# Editing a minibinder against Escherichia coli DNA primase

The target sequence, from E. coli DNA primase: MSGMKVSQAVKAARGHWAQILPALGVNILKNRHQPCPVCGGKDRFRFDDQEGRGTWFCNQCGAGDGLALVTRALNVGYQ

The starting binder, 84 residues long: NVVKDLRKQGLGIEKFLRIFRKIRKRFKKLMKEKGGDKRFKKAIKEMDKEEKKIEKAKKKNPEEAMEMLLVKILKFLDKLAALA

Computed backbone of the complex, before any changes:
Amino acid sequence: MSGMKVSQAVKAARGHWAQILPALGVNILKNRHQPCPVCGGKDRFRFDDQEGRGTWFCNQCGAGDGLALVTRALNVGYQ
Amino acid sequence: NVVKDLRKQGLGIEKFLRIFRKIRKRFKKLMKEKGGDKRFKKAIKEMDKEEKKIEKAKKKNPEEAMEMLLVKILKFLDKLAALA
């Protein structure tokens, strides 16, 4: 018998990233180019939230889901 | 595997423990802004308990501990959004 897996927890967060990210203080504009919350580059970042997964793309930082964004945005301050 | 992919990006358990602590700090900040709401206090207390469990599990099996930690991070992110 196994406990909850990471995949199940990621599925449960689906649809909640637009609320999670601002609650953490990460500035998100729906489907608009904006400064990247990871690298700070102007007009490099877009949060499209495909299928509620919190997806994003930055010309500099690459792409990811909501969990990846949280991990990068909260670790950014110091290289 | 989600854990292995995160390790390839240089994201090990210590970085996720720092993220977990930052999430707890965010709960503390919002609690002050919302007048000491008990739901935030309860969440902070639970996070302290979970961190102790994770540190114990880390000594036995770091990969399993990282999976536990990621599950808890996601749980408390959802709770934070619901309470904010």

The site is largely helical and nonpolar. Binder helix 4 lies across target V6, A9, V10, H16, W17, I20 and L24, while binder helix 2 meets target T71, L74 and N75 and reaches A23. All structures and binding outcomes here are computed predictions, not measurements. Each variant is made from, and compared with, the best design so far, called the incumbent.

## 1. Variant I23V

The binder is modified through I23V, and its predicted affinity falls. On helix 2, I23 grazes target L24 and L74, whereas valine, one carbon smaller, reaches only L24. Even marginal nonpolar contact may therefore be useful here. The starting design remains the incumbent.

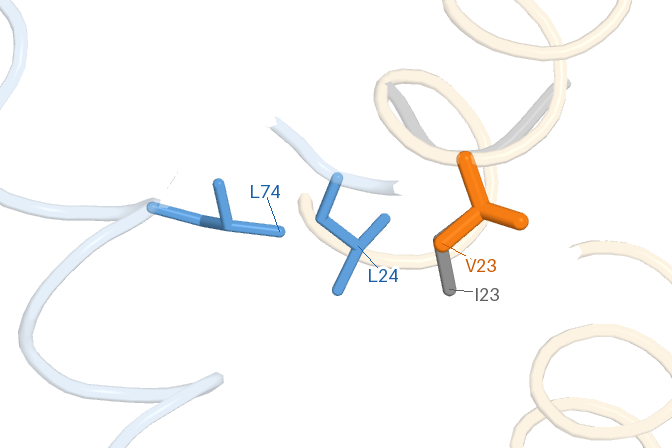
I23V, with the old side chain in gray, the new one in orange, and target L24 and L74 in blue. The close-ups each come from a single predicted structure, whose polar contacts are dashed; the text goes by what most predictions agree on, which may be fewer bonds.

## 2. Variant R26Y, E67F

Relative to the incumbent, R26Y with E67F is predicted to strongly disfavor complex formation. Binder R26 hydrogen-bonds to the backbone of target A23, and binder E67 rests against target V6. The variant cannot be placed reliably, so losing the arginine's bond is only a possible cause.

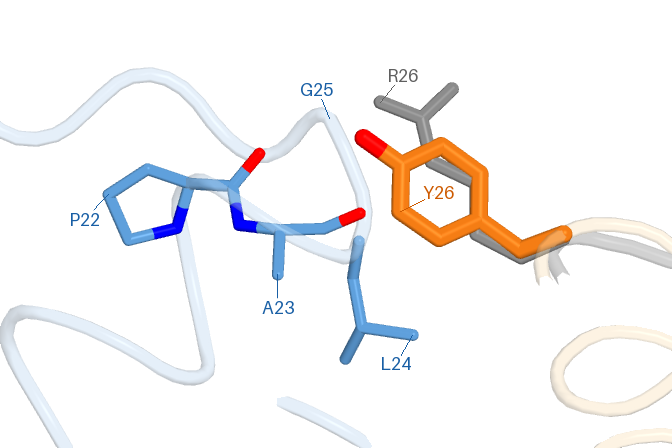
R26Y overlaid on the incumbent's pose, near target A23 and L24.

## 3. Variant L11D, I19Y, A81F

In the L11D, I19Y, A81F variant, the binder's modelled hold is far weaker. Originally, binder L11 brushes target T71, I19 meets target T71, L74 and N75, and A81 sits against target Q19 and I20. The new rings may crowd the interface, but no dependable arrangement emerges to confirm this.

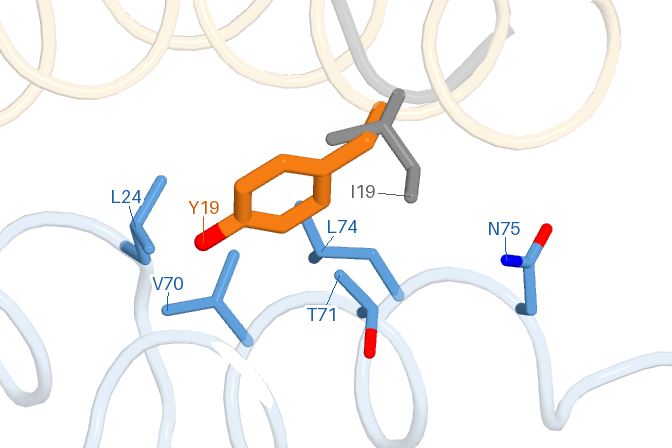
I19Y overlaid on the incumbent's pose, near target T71, L74 and N75.

## 4. Variant I19R, R26F, D78T

With I19R, R26F and D78T, predicted affinity falls steeply. The binder shifts, bringing R19 against target L24 and L74, while F26 finds no steady partner. Binder T78 touches target A12, A13 and H16 but lacks aspartate's hydrogen bond to H16. The bonds from binder positions 22 and 26 to the target backbone also disappear, plausibly loosening helix 2.

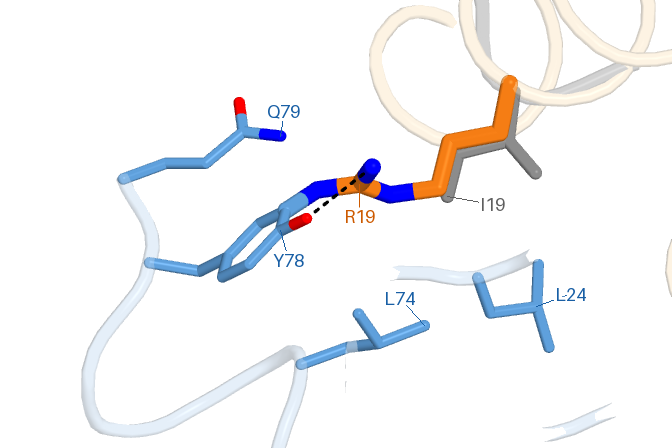
I19R near target L24 and L74, with the old binder overlaid on the new pose.

## 5. Variant V2R

V2R is expected to strongly disfavor complex formation. On helix 1, arginine keeps valine's contact with target V6 and adds a salt bridge to target D65. These contacts do not explain the result, which shows that an attractive charge pair does not guarantee a better design.

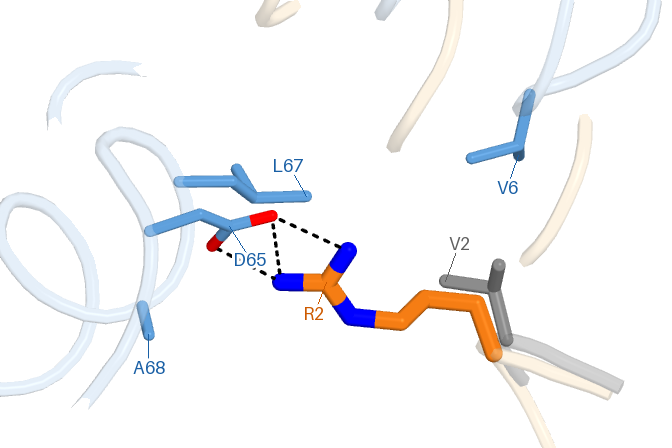
V2R beside target V6, D65, L67 and A68.

## 6. Variant E67D, L74F, L77K

In the E67D, L74F, L77K variant, the computed hold is much weaker. All three edits lie on helix 4, where binder L74 covers target A9, V10 and W17, and L77 nestles among target W17, I20, L24 and V70. Burying lysine's charge there is probably costly, although the variant's placement is uncertain and the edits are not separated.

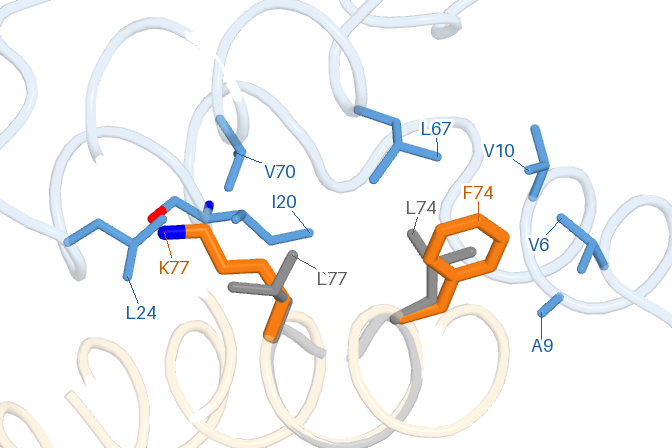
L74F and L77K overlaid on the incumbent's pose, near target V10, I20 and L24.

## 7. Variant R18H

The binder is modified through R18H, and its predicted affinity rises. On helix 2, arginine only skims target N75, whereas histidine packs against both N75 and Y78. Binder K15 also gains contact with Y78. The compact ring may settle against this edge more readily than a long, flexible chain. This variant becomes the incumbent.

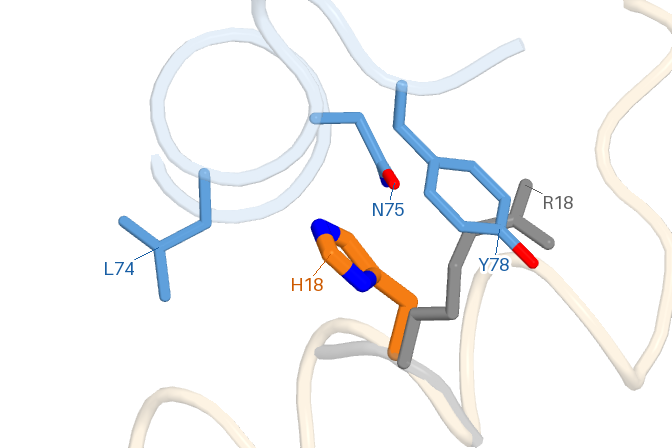
R18H beside target L74, N75 and Y78.

## 8. Variant I19M, L74V, A81V

Together, I19M, L74V and A81V are predicted to disfavor the complex greatly. Binder M19 trades target N75 for V70, and V81 keeps alanine's partners. Binder V74 retains target A9 but loses V10 and W17. Valine may be too short for that patch, though the other edits could contribute.

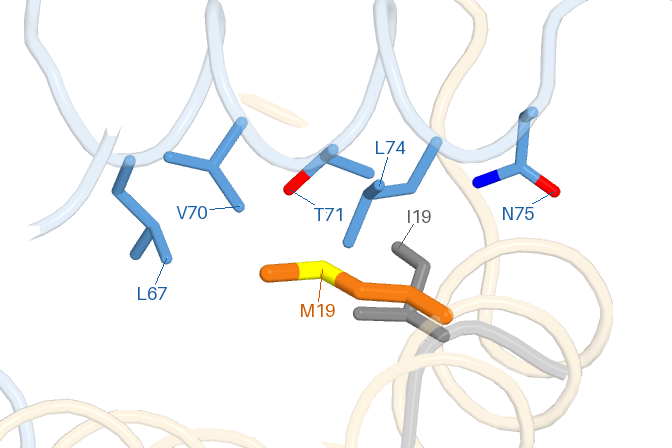
I19M beside target V70, T71, L74 and N75.

## 9. Variant L11Y, L74I

In the L11Y, L74I variant, the modelled hold is stronger. In a binder loop, Y11 extends leucine's contact with target T71 to R72 and N75, a polar surface that plausibly suits a hydroxyl-bearing ring. Binder I74 keeps target A9 and V10 and exchanges W17 for L67. Neither edit can be credited alone, and both are carried forward.

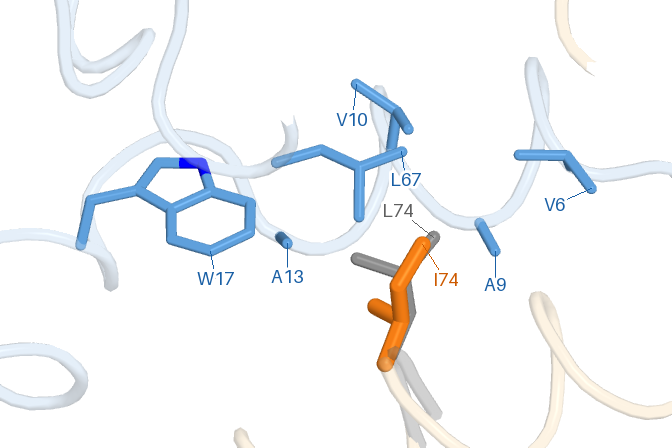
Binder L74I beside target A9, V10, W17 and L67.

## 10. Variant I19Q, R26H

With I19Q and R26H, predicted affinity drops sharply. Glutamine puts a polar amide where isoleucine meets target L74, and histidine may be too short to reproduce arginine's bond to the backbone of target A23. Both explanations are tentative, since the variant has no trustworthy bound structure.

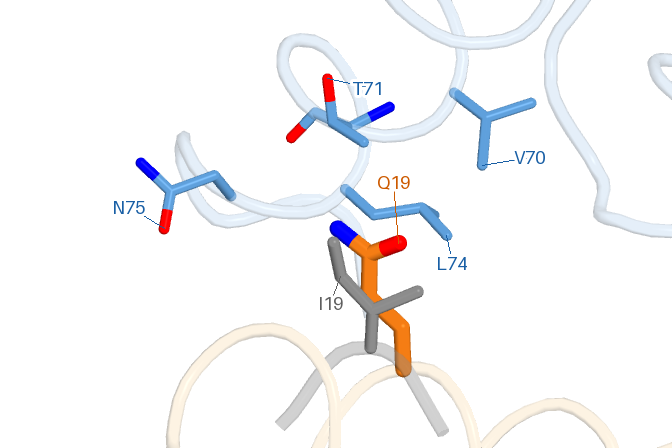
I19Q with target V70, T71, L74 and N75.

## 11. Variant D78A, A84Y

Relative to the incumbent, D78A with A84Y seems to leave predicted complex formation about the same. Binder A78 gives up the hydrogen bond and packing with target H16, while the terminal Y84 gains packing against target P22 and A23. The changes may offset each other, or both may matter little. Neither is kept.

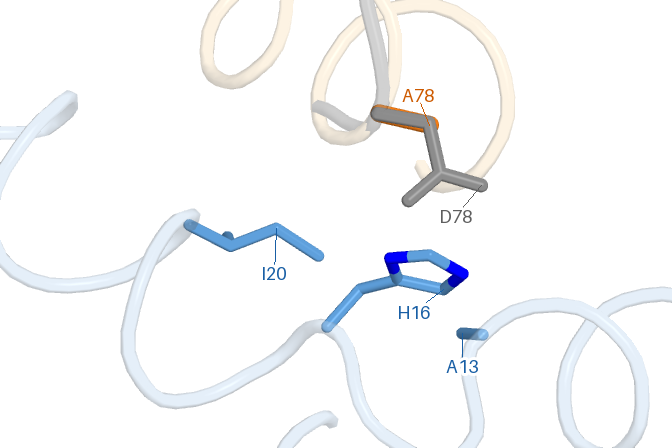
D78A beside target A13, H16 and I20.

## 12. Variant I19V, I74L, D78L

In the I19V, I74L, D78L variant, the computed hold is stronger. Binder V19 keeps only target L74 as a partner, and the restored binder L74 regains target W17. Binder L78 forgoes a hydrogen bond but covers target A12, A13 and H16, where the alanine methyl groups plausibly suit leucine. Elsewhere, binder L6 gains target A68 and R72. The gain belongs to the edits as a set, and all enter the incumbent.

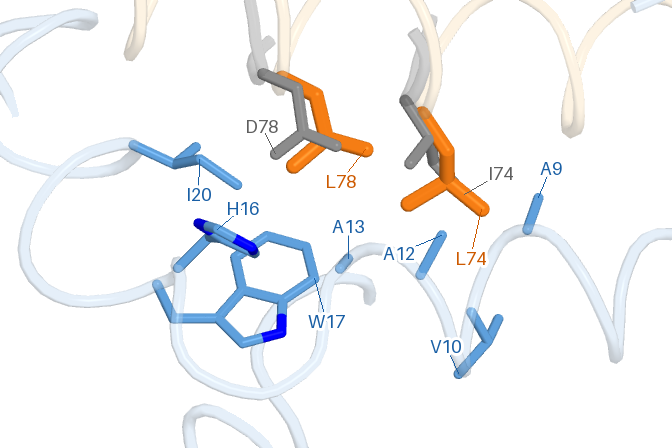
I74L and D78L beside target V10, A12, A13, H16 and W17.

## 13. Variant Y11W, V19F, R26L

The binder is modified through Y11W, V19F and R26L, and its predicted affinity falls greatly. Binder W11 loses target R72, F19 adds target V70, and L26 keeps target L24 but cannot hydrogen-bond to A23 through its side chain. Helix 1 also loses contacts, suggesting that the larger rings may disturb the fit nearby.

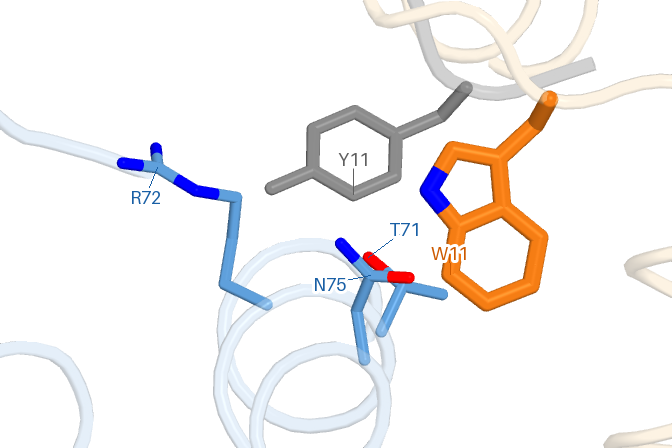
Y11W beside target T71, R72 and N75.

## 14. Variant L6I, V19Q, I73L

The combination of L6I, V19Q and I73L is expected to strongly disfavor the complex. Where binder L6 lies against target A68, T71 and R72, isoleucine scarcely reaches T71. Binder Q19 sets a polar group against target L74, and position 73 loses a faint contact with target L67. The whole binder shifts, making blame hard to assign.

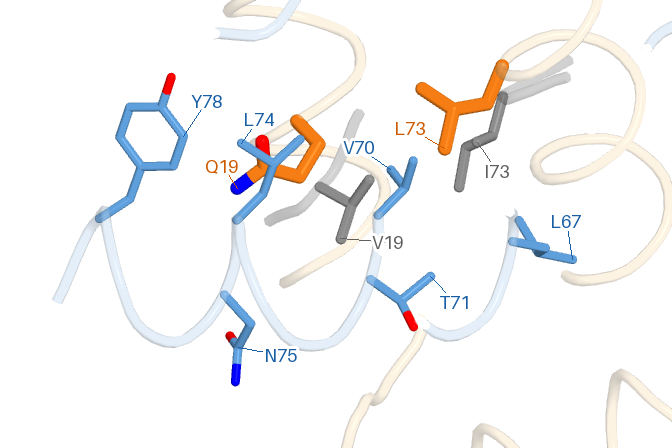
V19Q and I73L with target L67, V70, T71 and L74.

## 15. Variant L80V

In the L80V variant, the modelled hold is essentially unchanged. The shorter side chain on helix 4 withdraws from target A23 and L24, while binder A84 gains contact with A23, perhaps compensating. The incumbent keeps its leucine.

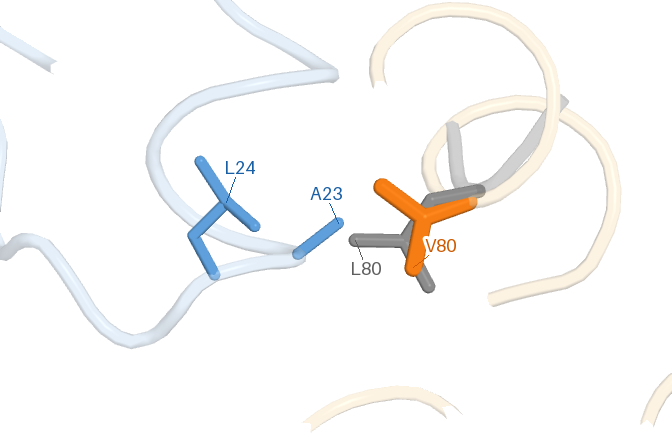
L80V beside target A23 and L24.

## 16. Variant V3L, L77R, L80V

With V3L, L77R and L80V, predicted affinity plunges. Binder V3 is peripheral, and L80V alone changes little, so suspicion falls on L77R, which would bring a charge among target W17, I20, L24 and V70. The variant's position is too uncertain to reveal its new contacts.

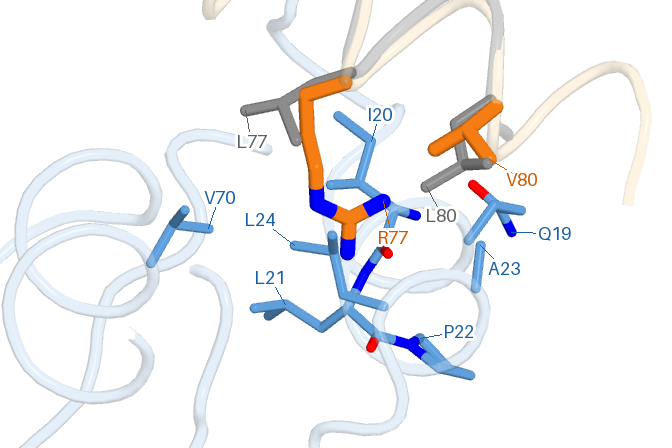
L77R and L80V overlaid on the incumbent's pose, near target I20, A23, L24 and V70.

## 17. Variant E14M, V71E, L77Y

Relative to the incumbent, E14M, V71E and L77Y are predicted to disfavor complex formation heavily. Binder position 14 still only grazes target Y78, and Y77 keeps leucine's partners, but E71 loses target M4 and V6, retaining K5. Lost nonpolar packing, a crowded tyrosine, or both could be responsible. The incumbent stands.

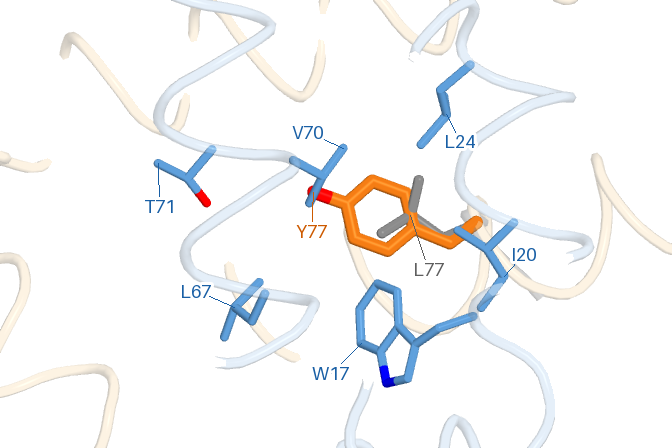
L77Y among target W17, I20, L24 and V70.

## The final design and what the target wants

The best design is variant 12: NVVKDLRKQGYGIEKFLHVFRKIRKRFKKLMKEKGGDKRFKKAIKEMDKEEKKIEKAKKKNPEEAMEMLLVKILKFLLKLAALA

It differs from the start by L11Y, R18H, I19V and D78L, and is predicted to bind far better, with a confidently modelled interface.

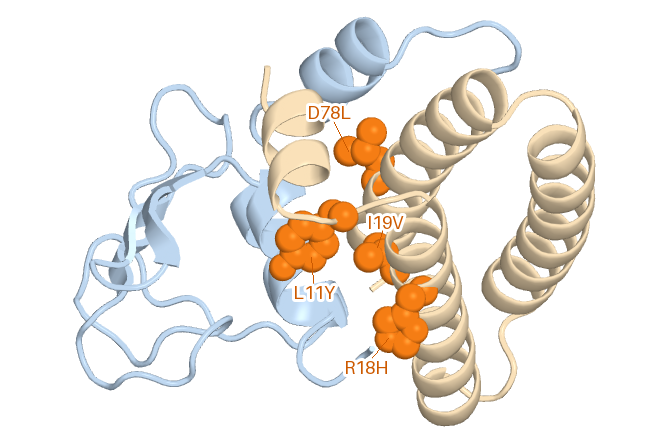
The final complex, with the target in pale blue, the binder in pale orange, and side chains that differ from the start as orange spheres.

The predictions favor an aliphatic face on binder helix 4: V71 against target M4 and V6, L74 against target A9, V10 and W17, L77 among target W17, I20, L24 and V70, and L78 over target A12, A13 and H16. A small A81 completes this face, and position 80 tolerates valine.

Across the site, they favor binder Y11 and H18 around target N75, L6 against target A68 and R72, and valine or isoleucine at binder position 19 against target L74. Binder I23 is preferred to valine, and R26 supplies a hydrogen bond to the backbone of target A23.

The predictions argue against arginine at binder position 2. They also discourage charges at binder positions 71 and 77, bulky or polar residues at 19, and replacing R26, although these cautions rest on variants that combine several edits.